# Recognizing a Holliday junction resolvase with a helical minibinder

A surface that mixes hydrocarbon with charge poses a double problem: a partner must cover the nonpolar groups while compensating any polar groups it deprives of water. This site on the Holliday junction resolvase from Kairosalinivirus is such a surface, with phenylalanines and aliphatic side chains lying among lysine, arginine and glycine-rich loops.

Target sequence: MIDPPYRILSVDPGTSTGAVVVCTRLSDSLSLTESTEVSPNRGQSSVSAFMAPVASAAERLEAAPWRRAVVEFPSGVHMGRGNTATMLKVSRVAAEVATRIQREFDIDARFFDANDLRKRGVGHVIPNDERPRLFERVFGNDPDDYSDHEIDAALFVAKTEGIL

Starting minibinder, 91 residues: QEEEEEDSKEIEEFRKFTIKLNNIIKKRARKAGGDGDFNEEDIFEFLDNLSPKELIKIAKDLMKEFDDENDFLYDFLKELLKEVIEEEEKQ

Here is the predicted structure of the unmutated complex.
């Protein structure tokens, strides 16, 4: 009666900081099974910094099968004034990370934009100050133990899985 | 025959986006007197130094590659153009 569990890889890309998380879906619940805040080292490209935790997660033995990778694409609605160069930079990182996820690990990579996280309720716009409470509600984890990027990446999974 | 790697249509469009963006950046950097290979830091520095007018032109050039079928990348670039135009109008 219960469907077998599956994993979802989620990437919140950035040029200075971001996140890679792994969520496990079982029936109607999500759990956060891995979480990494990504900050490139000096001289390290952003793409390389994101691919390190991706490779670690993809190499785990005896884990549930991958359903997909979701990679957040930047949206002007969130970026505000003067951020166009940043949108292009982040979009390039996102596209390269997604491409490498699919080609190197054979995980189906897809893109969603940040607007889906801002829609009302299960389908409405969620203010930034409500995200920690939603994260705790969905995953059961203490939001104080995670960066904003890790929370955003996890909530992106909840949204794309239709839980939010 | 060798079995080709299975890429979704979406991933192939993002590969085209990356290739086109890199080529536009390289071409414009050469007109400004640069040469050689471009790493990520070079690309980021180049983008940080562009005026809104130059960013509009890059976005329009990118949209030419993705304006059929009204896909996700076309909508992203359209949103990008709106933001850059608003920035320029406030200057």
């Amino acid at each position: 009666m219960i469907d077998p569990p599956y994993r979802i890889l989620s990437v919140d890309p950035g040029t200075s900081t971001g996140a890679v998380v792994v969520c496990t879906r079982l029936s109607d619940s999500l759990s956060l099974t891995e979480s990494t805040e990504v900050s490139p080292n000096r001289g390290q490209s952003s793409v390389s910094a994101f691919m390190a935790p991706v490779a670690s997660a993809a190499e785990r033995l005896e884990a549930a099968p991958w359903r997909r990778a979701v990679v957040e694409f930047p949206s002007g609605v969130h970026m505000g004034r003067g951020n166009t160069a940043t949108m292009l930079k982040v979009s390039r990182v996102a596209a390269e990370v997604a491409t490498r996820i699919q080609r190197e690990f054979d995980i189906d990579a897809r893109f969603f934009d940040a607007n889906d996280l801002r829609k009302r309720g299960v389908g409405h716009v969620i203010p930034n100050d409500e995200r920690p409470r939603l994260f705790e509600r969905v995953f059961g984890n203490d939001p104080d133990d995670y960066s904003d990027h890790e929370i955003d990446a996890a909530l992106f999974v909840a949204k794309t899985e239709g839980i939010l | 025959q060798e079995e080709e790697e299975e890429d979704s249509k979406e991933i192939e469009e993002f590969r085209k986006f990356t290739i086109k963006l890199n080529n536009i950046i390289k071409k414009r950097a050469r007109k400004a007197g640069g040469d050689g290979d471009f790493n990520e830091e070079d690309i980021f520095e180049f983008l940080d130094n562009l005026s809104p007018k130059e960013l509009i032109k890059i976005a329009k050039d990118l949209m030419k590659e993705f304006d059929d079928e009204n896909d996700f990348l076309y909508d992203f670039l359209k949103e990008l153009l709106k933001e850059v135009i608003e920035e320029e109008e406030k200057q």

The binder meets the target through its first, second and fourth helices. Each mutant is made from the baseline, the best design so far, and compared with it. All structures are computational predictions, and all outcomes are calculated from their interfaces rather than measured.

## 1. Leucine in place of Glu10

Leucine in place of Glu10, in the binder's first helix, is predicted to be damaging. The glutamate only grazes target Arg110 and Phe111, yet the mutant cannot be placed reliably on the target. An acid may suit the neighbourhood of that arginine, although such light contact hardly explains the result.

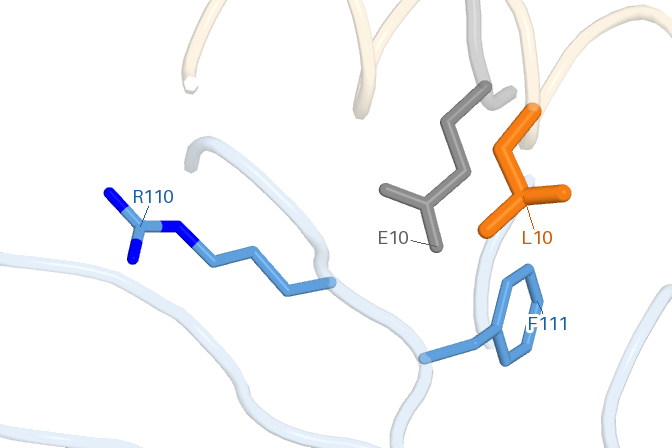
Leucine (orange) in place of binder Glu10 (gray), with target Arg110 and Phe111 (blue). Throughout, dashed lines are the polar contacts of just the one model drawn; the discussion ignores those that don't recur across predictions.

## 2. Histidine in place of Asp7

Histidine in place of Asp7, in the binder's opening loop, is predicted to be tolerated. The aspartate has no consistent partner, whereas histidine lies against target Arg110 and hydrogen-bonds to it. Contacts lost between the binder's fourth helix and target Gly76 and Gly82 may offset this gain. The baseline stands.

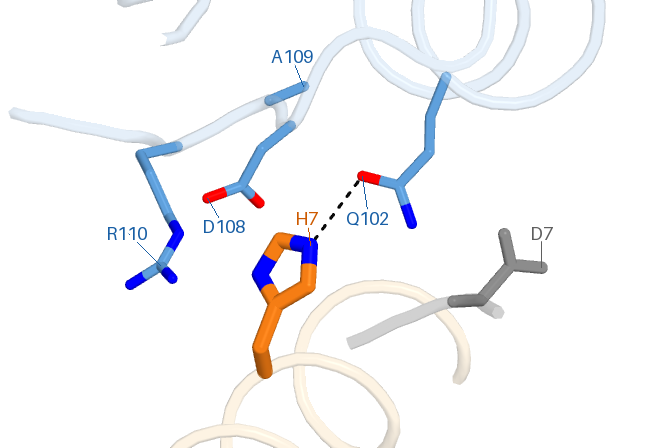
Histidine in place of binder Asp7 near target Gln102 and Arg110, with the old binder overlaid on the new pose.

## 3. Lysine in place of Glu40

With lysine in place of Glu40, in the binder's second helix, the modelled interaction gets weaker. Glutamate rests against target Ser45 and Ser46, hydrogen-bonding to the latter's side chain and backbone. Lysine's ammonium group cannot accept hydrogen bonds, which may be why the mutant finds no convincing pose.

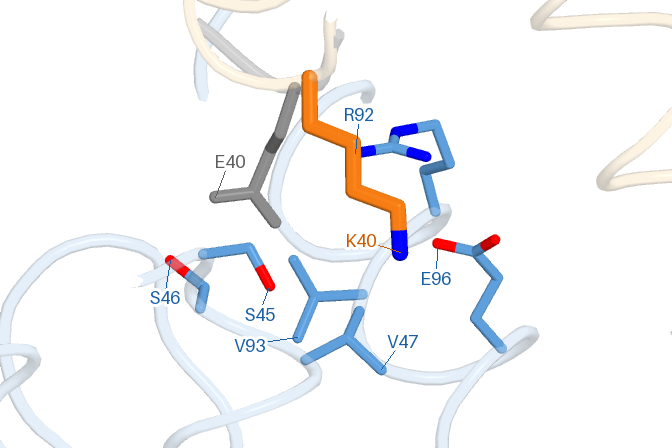
Lysine in place of binder Glu40, with target Ser45, Ser46 and Arg92.

## 4. Lysine in place of Glu41

Lysine in place of Glu41, the next binder residue, leaves the modelled interaction about the same and is not kept. Neither side chain engages the target steadily, and contacts lost at binder Glu83 and Glu87 have little apparent cost. The effect of a charge reversal seems to depend on its immediate partners.

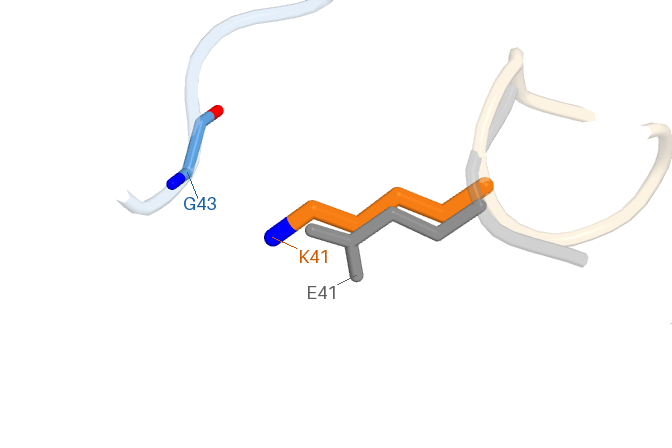
Lysine in place of binder Glu41, with target Gly43.

## 5. Arginine in place of Glu40, aspartate in place of Glu79

Arginine in place of Glu40, together with aspartate in place of Glu79 in the binder's fourth helix, makes the modelled interaction much weaker. No dependable pose emerges. Arginine, like lysine, cannot stand in for a carboxylate at target Ser46, and aspartate may fall short of the hydrogen bonds that binder Glu79 makes to target Ser75 and the backbone of Gly76 and Val77. Neither edit's share of the damage can be isolated.

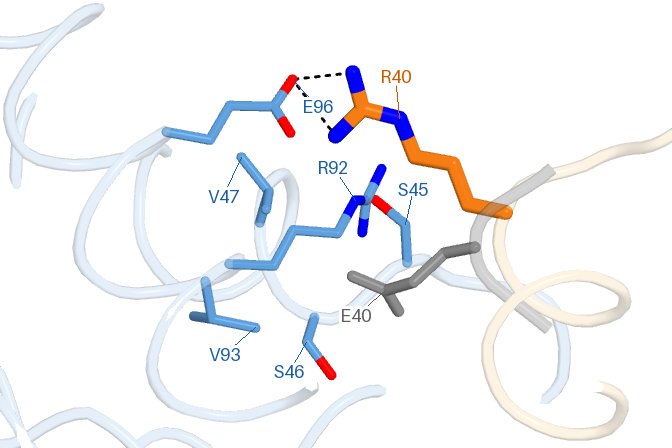
Arginine in place of binder Glu40, with target Ser45, Ser46 and Arg92.

## 6. Serine in place of Glu12

Serine in place of Glu12, in the binder's first helix, is predicted to be advantageous, and this mutant becomes the baseline. Glutamate only brushes target Arg103, serine has no steady partner, and some contacts of the binder's fourth helix disappear. These changes do not account for the gain.

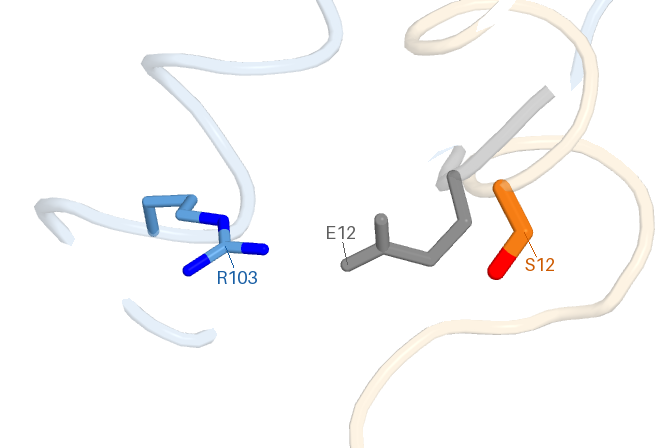
Serine in place of binder Glu12, with target Arg103.

## 7. Isoleucine in place of Ala59

With isoleucine in place of Ala59, in the binder's third helix, the modelled interaction gets stronger, and the edit is carried forward. Alanine makes no consistent target contact, while isoleucine just reaches target Thr84. Binder Arg15 and Phe72 lose touch with target Arg103 and Phe112, respectively. The added hydrocarbon may fill space at the interface edge or within the binder, but the evidence is thin.

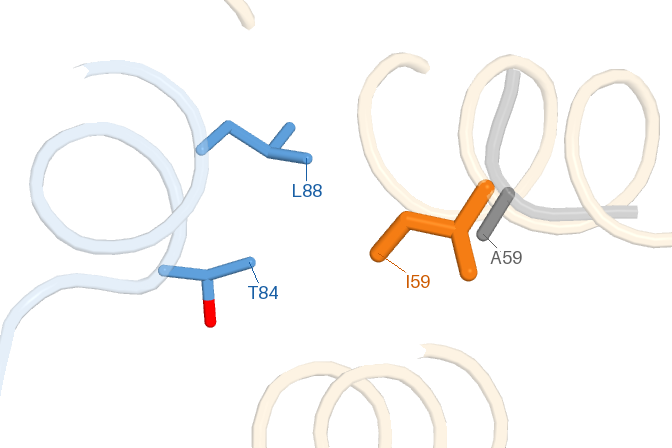
Isoleucine in place of binder Ala59, with target Thr84 and Leu88.

## 8. Aspartate in place of Glu4, alanine in place of Phe14

The combination of aspartate in place of Glu4 and alanine in place of Phe14 is predicted to be advantageous, and both edits enter the baseline. Position 4, in the binder's opening loop, has no steady partner either way. In the first helix, alanine gives up phenylalanine's contact with target Phe73 but still meets Ala95 and Phe111.

Binder Arg15, Thr18 and Phe72 gain contact with target Arg103, Ala95 and Phe111, respectively, while Phe72 leaves target Asp113. Removing the ring may let the binder settle differently, though neither edit is tested alone.

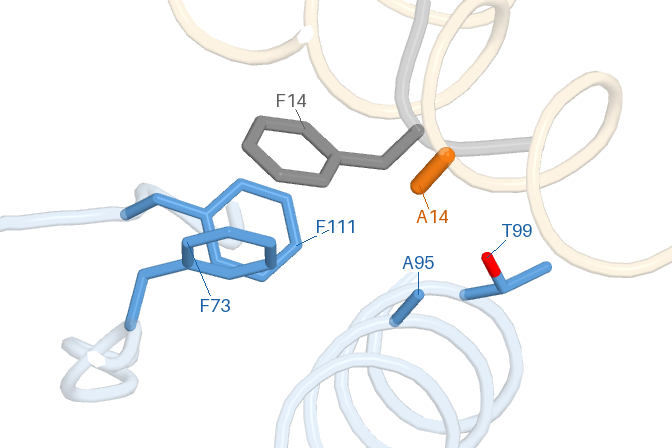
Alanine in place of binder Phe14, with target Phe73, Ala95 and Phe111.

## 9. Isoleucine in place of Glu79

Isoleucine in place of binder Glu79 is predicted to be tolerated, and the baseline is unchanged. By now the glutamate lacks its original hydrogen bonds and merely skims target Met79. Isoleucine touches target Gly76 and Asn115 just as lightly, so little appears to be at stake.

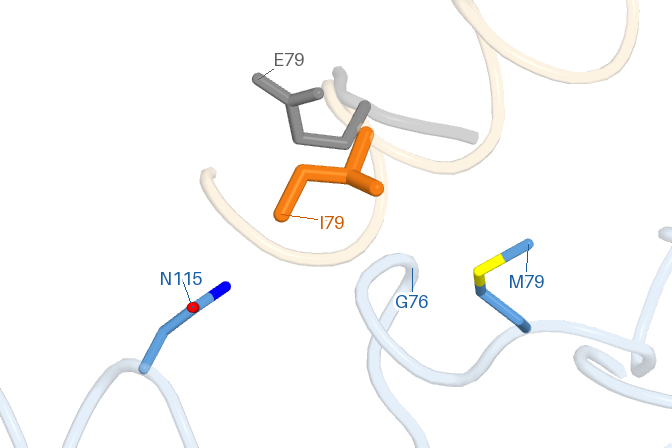
Isoleucine in place of binder Glu79, with target Gly76, Met79 and Asn115.

## 10. Methionine in place of Glu40

Methionine in place of binder Glu40 weakens the modelled interaction. In this baseline, glutamate forms a salt bridge with target Arg92 as well as hydrogen bonds to Ser46. Methionine lies against that arginine but supplies neither kind of bond, and contacts shift at binder Thr18 and Phe44. Since a neutral replacement also fares poorly, the carboxylate itself probably matters.

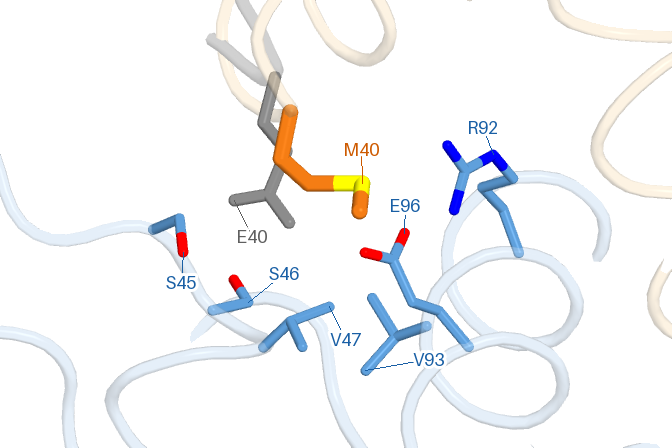
Methionine in place of binder Glu40, with target Ser46, Arg92 and Val93.

## 11. Aspartate in place of Glu87

Aspartate in place of Glu87, late in the binder's fourth helix, makes little difference to the modelled interaction and is not adopted. Glutamate grazes target Gly82 and Thr84, and aspartate only Gly82, while binder Thr18 loses contact with target Ala95. Reach seems unimportant for so loosely engaged an acid.

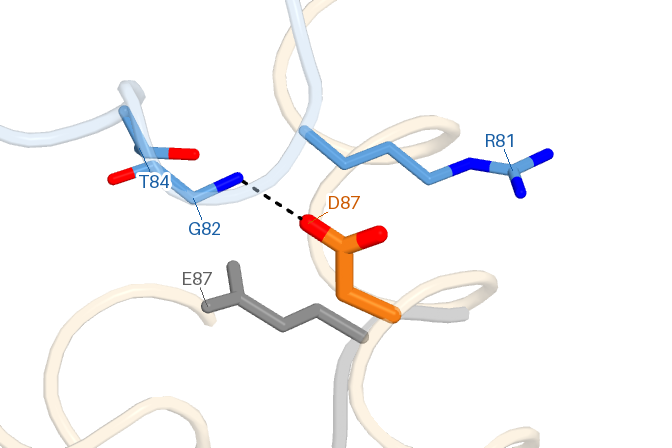
Aspartate in place of binder Glu87, with target Arg81, Gly82 and Thr84.

## 12. Aspartate in place of Glu83

One turn earlier in that helix, aspartate in place of Glu83 is predicted to be tolerated, without displacing the baseline. Glancing contacts with target Gly76, Met79 and Gly82 give way to equally faint ones with Val77, His78 and Gly80. Neither acid takes a firm hold of this loop.

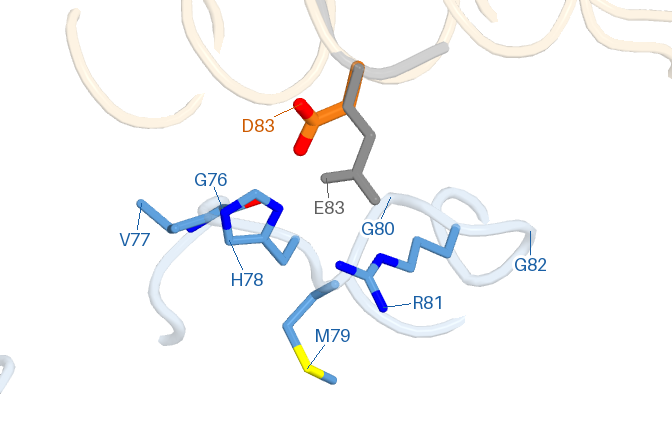
Aspartate in place of binder Glu83, with the target segment from Gly76 to Gly82.

## 13. Serine in place of Asp7

With serine in place of binder Asp7, the modelled interaction stays level, so aspartate remains. In this baseline the acid forms a salt bridge with target Arg103. Serine instead hydrogen-bonds to target Gln102 and the Ala109 backbone, and rests against Arg110.

Binder Glu3 and Glu10 gain salt bridges with target Arg68 and Arg110, but binder Asp4 approaches the like charge of target Asp108, and binder Arg15 loses its packing against target Arg103. Gains and losses plausibly cancel.

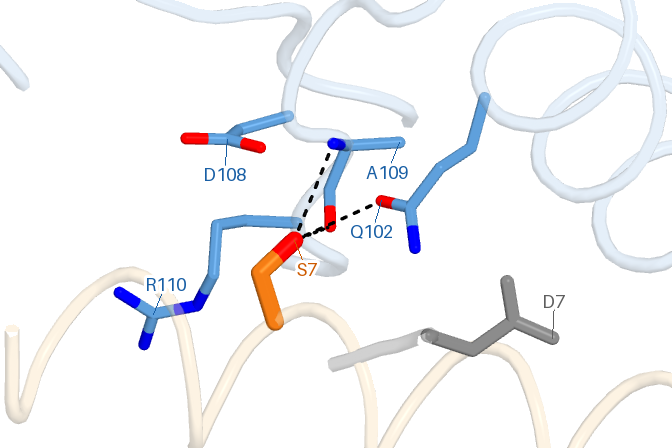
Serine in place of binder Asp7 near target Gln102, Ala109 and Arg110, with the old binder overlaid on the new pose.

## 14. Aspartate in place of Ala14

Aspartate in place of binder Ala14 is predicted to be damaging. It keeps contact with target Phe111 but loses Ala95. Binder Glu10 gives up its packing and backbone hydrogen bond with target Phe111, and binder Arg15 its packing with target Arg103, although binder Phe17 gains target Phe73. A carboxylate probably sheds water in this nonpolar patch without adequate compensation.

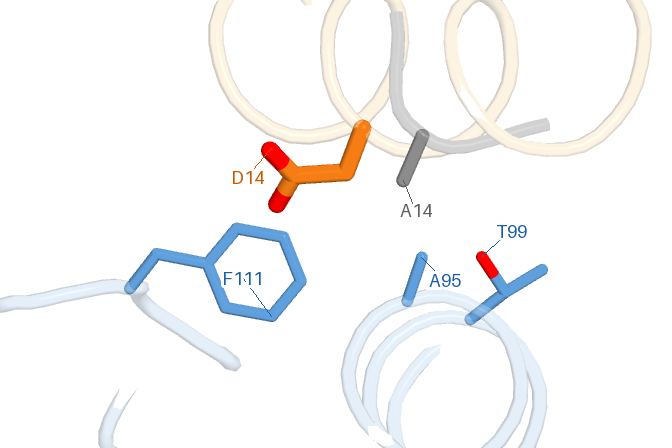
Aspartate in place of binder Ala14, with target Ala95, Thr99 and Phe111.

## 15. Lysine in place of Asp48

With lysine in place of Asp48, in the binder's second helix, the modelled interaction gets weaker. A salt bridge to target Lys89 is exchanged for faint contacts with Arg81 and Ala85. Binder Leu47 gains target Ala85, while binder Phe44 loses target Thr15. The broken charge pair is the likeliest cause.

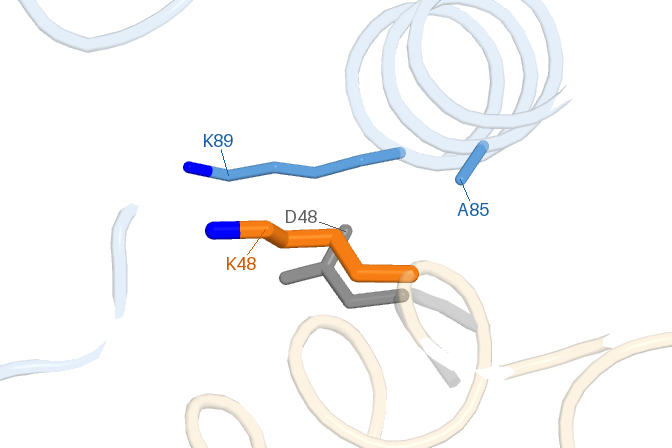
Lysine in place of binder Asp48, with target Ala85 and Lys89.

## 16. Alanine in place of Arg15

Alanine in place of Arg15, in the binder's first helix, is predicted to be tolerated but is not retained. Arginine lies against target Thr99 and Arg103, bringing like charges together, whereas alanine scarcely reaches either. Relief from repulsion may balance the lost packing.

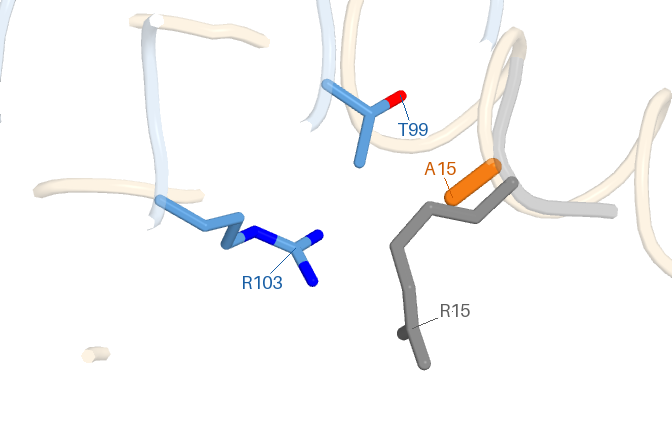
Alanine in place of binder Arg15, with target Thr99 and Arg103.

## 17. Tyrosine in place of Glu83

Tyrosine in place of binder Glu83 leaves the modelled interaction much as it was, and the baseline holds. Where glutamate only skirts the target loop, tyrosine hydrogen-bonds to the Gly82 backbone. Binder Phe17 gains target Arg92 as binder Thr18 loses target Ala95. The new bond may do little more than replace one to water.

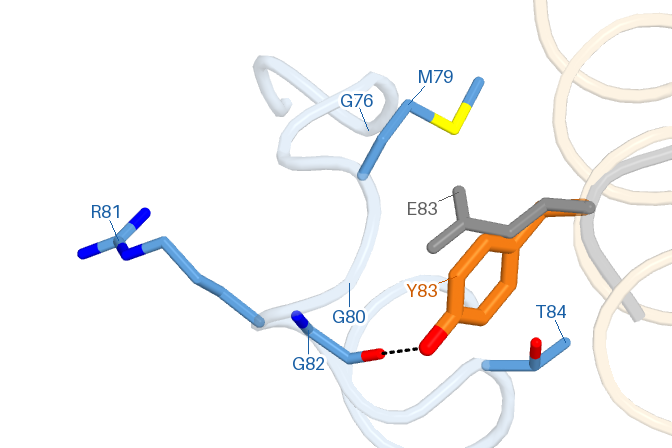
Tyrosine in place of binder Glu83, with target Gly76, Met79 and Gly82.

## 18. Aspartate in place of Asn22

Aspartate in place of Asn22, in the binder's first helix, strengthens the modelled interaction and is kept. A hydrogen bond to target Arg92 becomes a salt bridge, so the gain probably comes from adding complementary charge with almost no change in shape. Binder Thr18 leaves target Ala95 but now meets Arg92 and hydrogen-bonds to Glu96, and binder Glu87 bonds to the backbone of target Gly82.

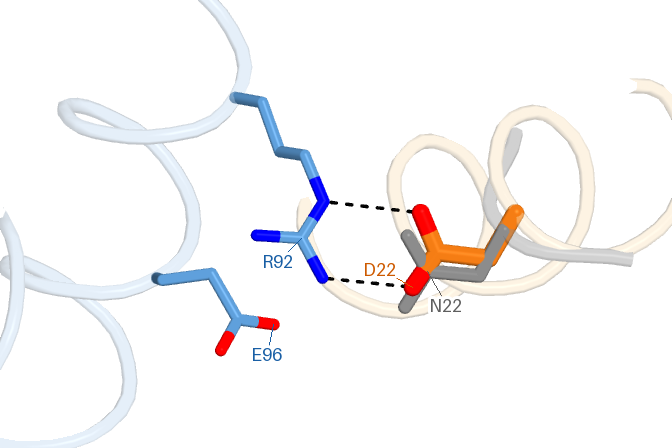
Aspartate in place of binder Asn22, with target Arg92 and Glu96.

## What the site asks of a binder

The best design is mutant 18, whose modelled interaction is much stronger than the starting design's and whose interface is predicted with confidence. It carries aspartate in place of Glu4, serine in place of Glu12, alanine in place of Phe14, aspartate in place of Asn22 and isoleucine in place of Ala59.

Final sequence: QEEDEEDSKEISEARKFTIKLDNIIKKRARKAGGDGDFNEEDIFEFLDNLSPKELIKIIKDLMKEFDDENDFLYDFLKELLKEVIEEEEKQ

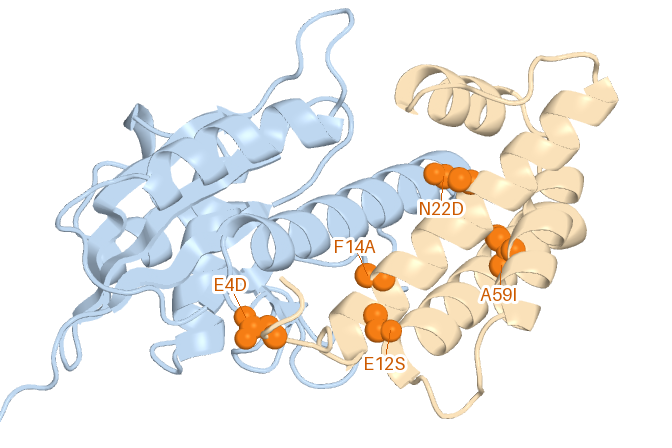
The final complex, with the target pale blue, the binder pale orange and side chains that differ from the start as orange spheres.

The predictions favor well-placed carboxylates: binder Glu40 at target Ser46 and the adjoining backbone, binder Asp48 at target Lys89, and binder Asp22 at target Arg92. They also prefer glutamate to leucine at binder position 10, which in the final model hydrogen-bonds to the backbone of target Phe111.

Nonpolar side chains supply much of the remaining contact. Binder Leu21, Ile43, Phe44 and Leu47 cover the region of target Leu88, Lys89 and Arg92, while binder Phe72, Leu73, Phe76 and Leu80 cover that of target Phe73, Met87 and Phe111. These positions are never edited, so their importance is inferred from structure alone. Serine at binder position 12 and isoleucine at 59 are favored for less evident reasons, and the single edits at 7, 15, 41, 79, 83 and 87 change little.

At binder position 14, the predictions favor a nonpolar side chain, and alanine suffices. They argue against an acid there, against giving up the carboxylate at 40, and against a positive charge at 48, opposite target Lys89.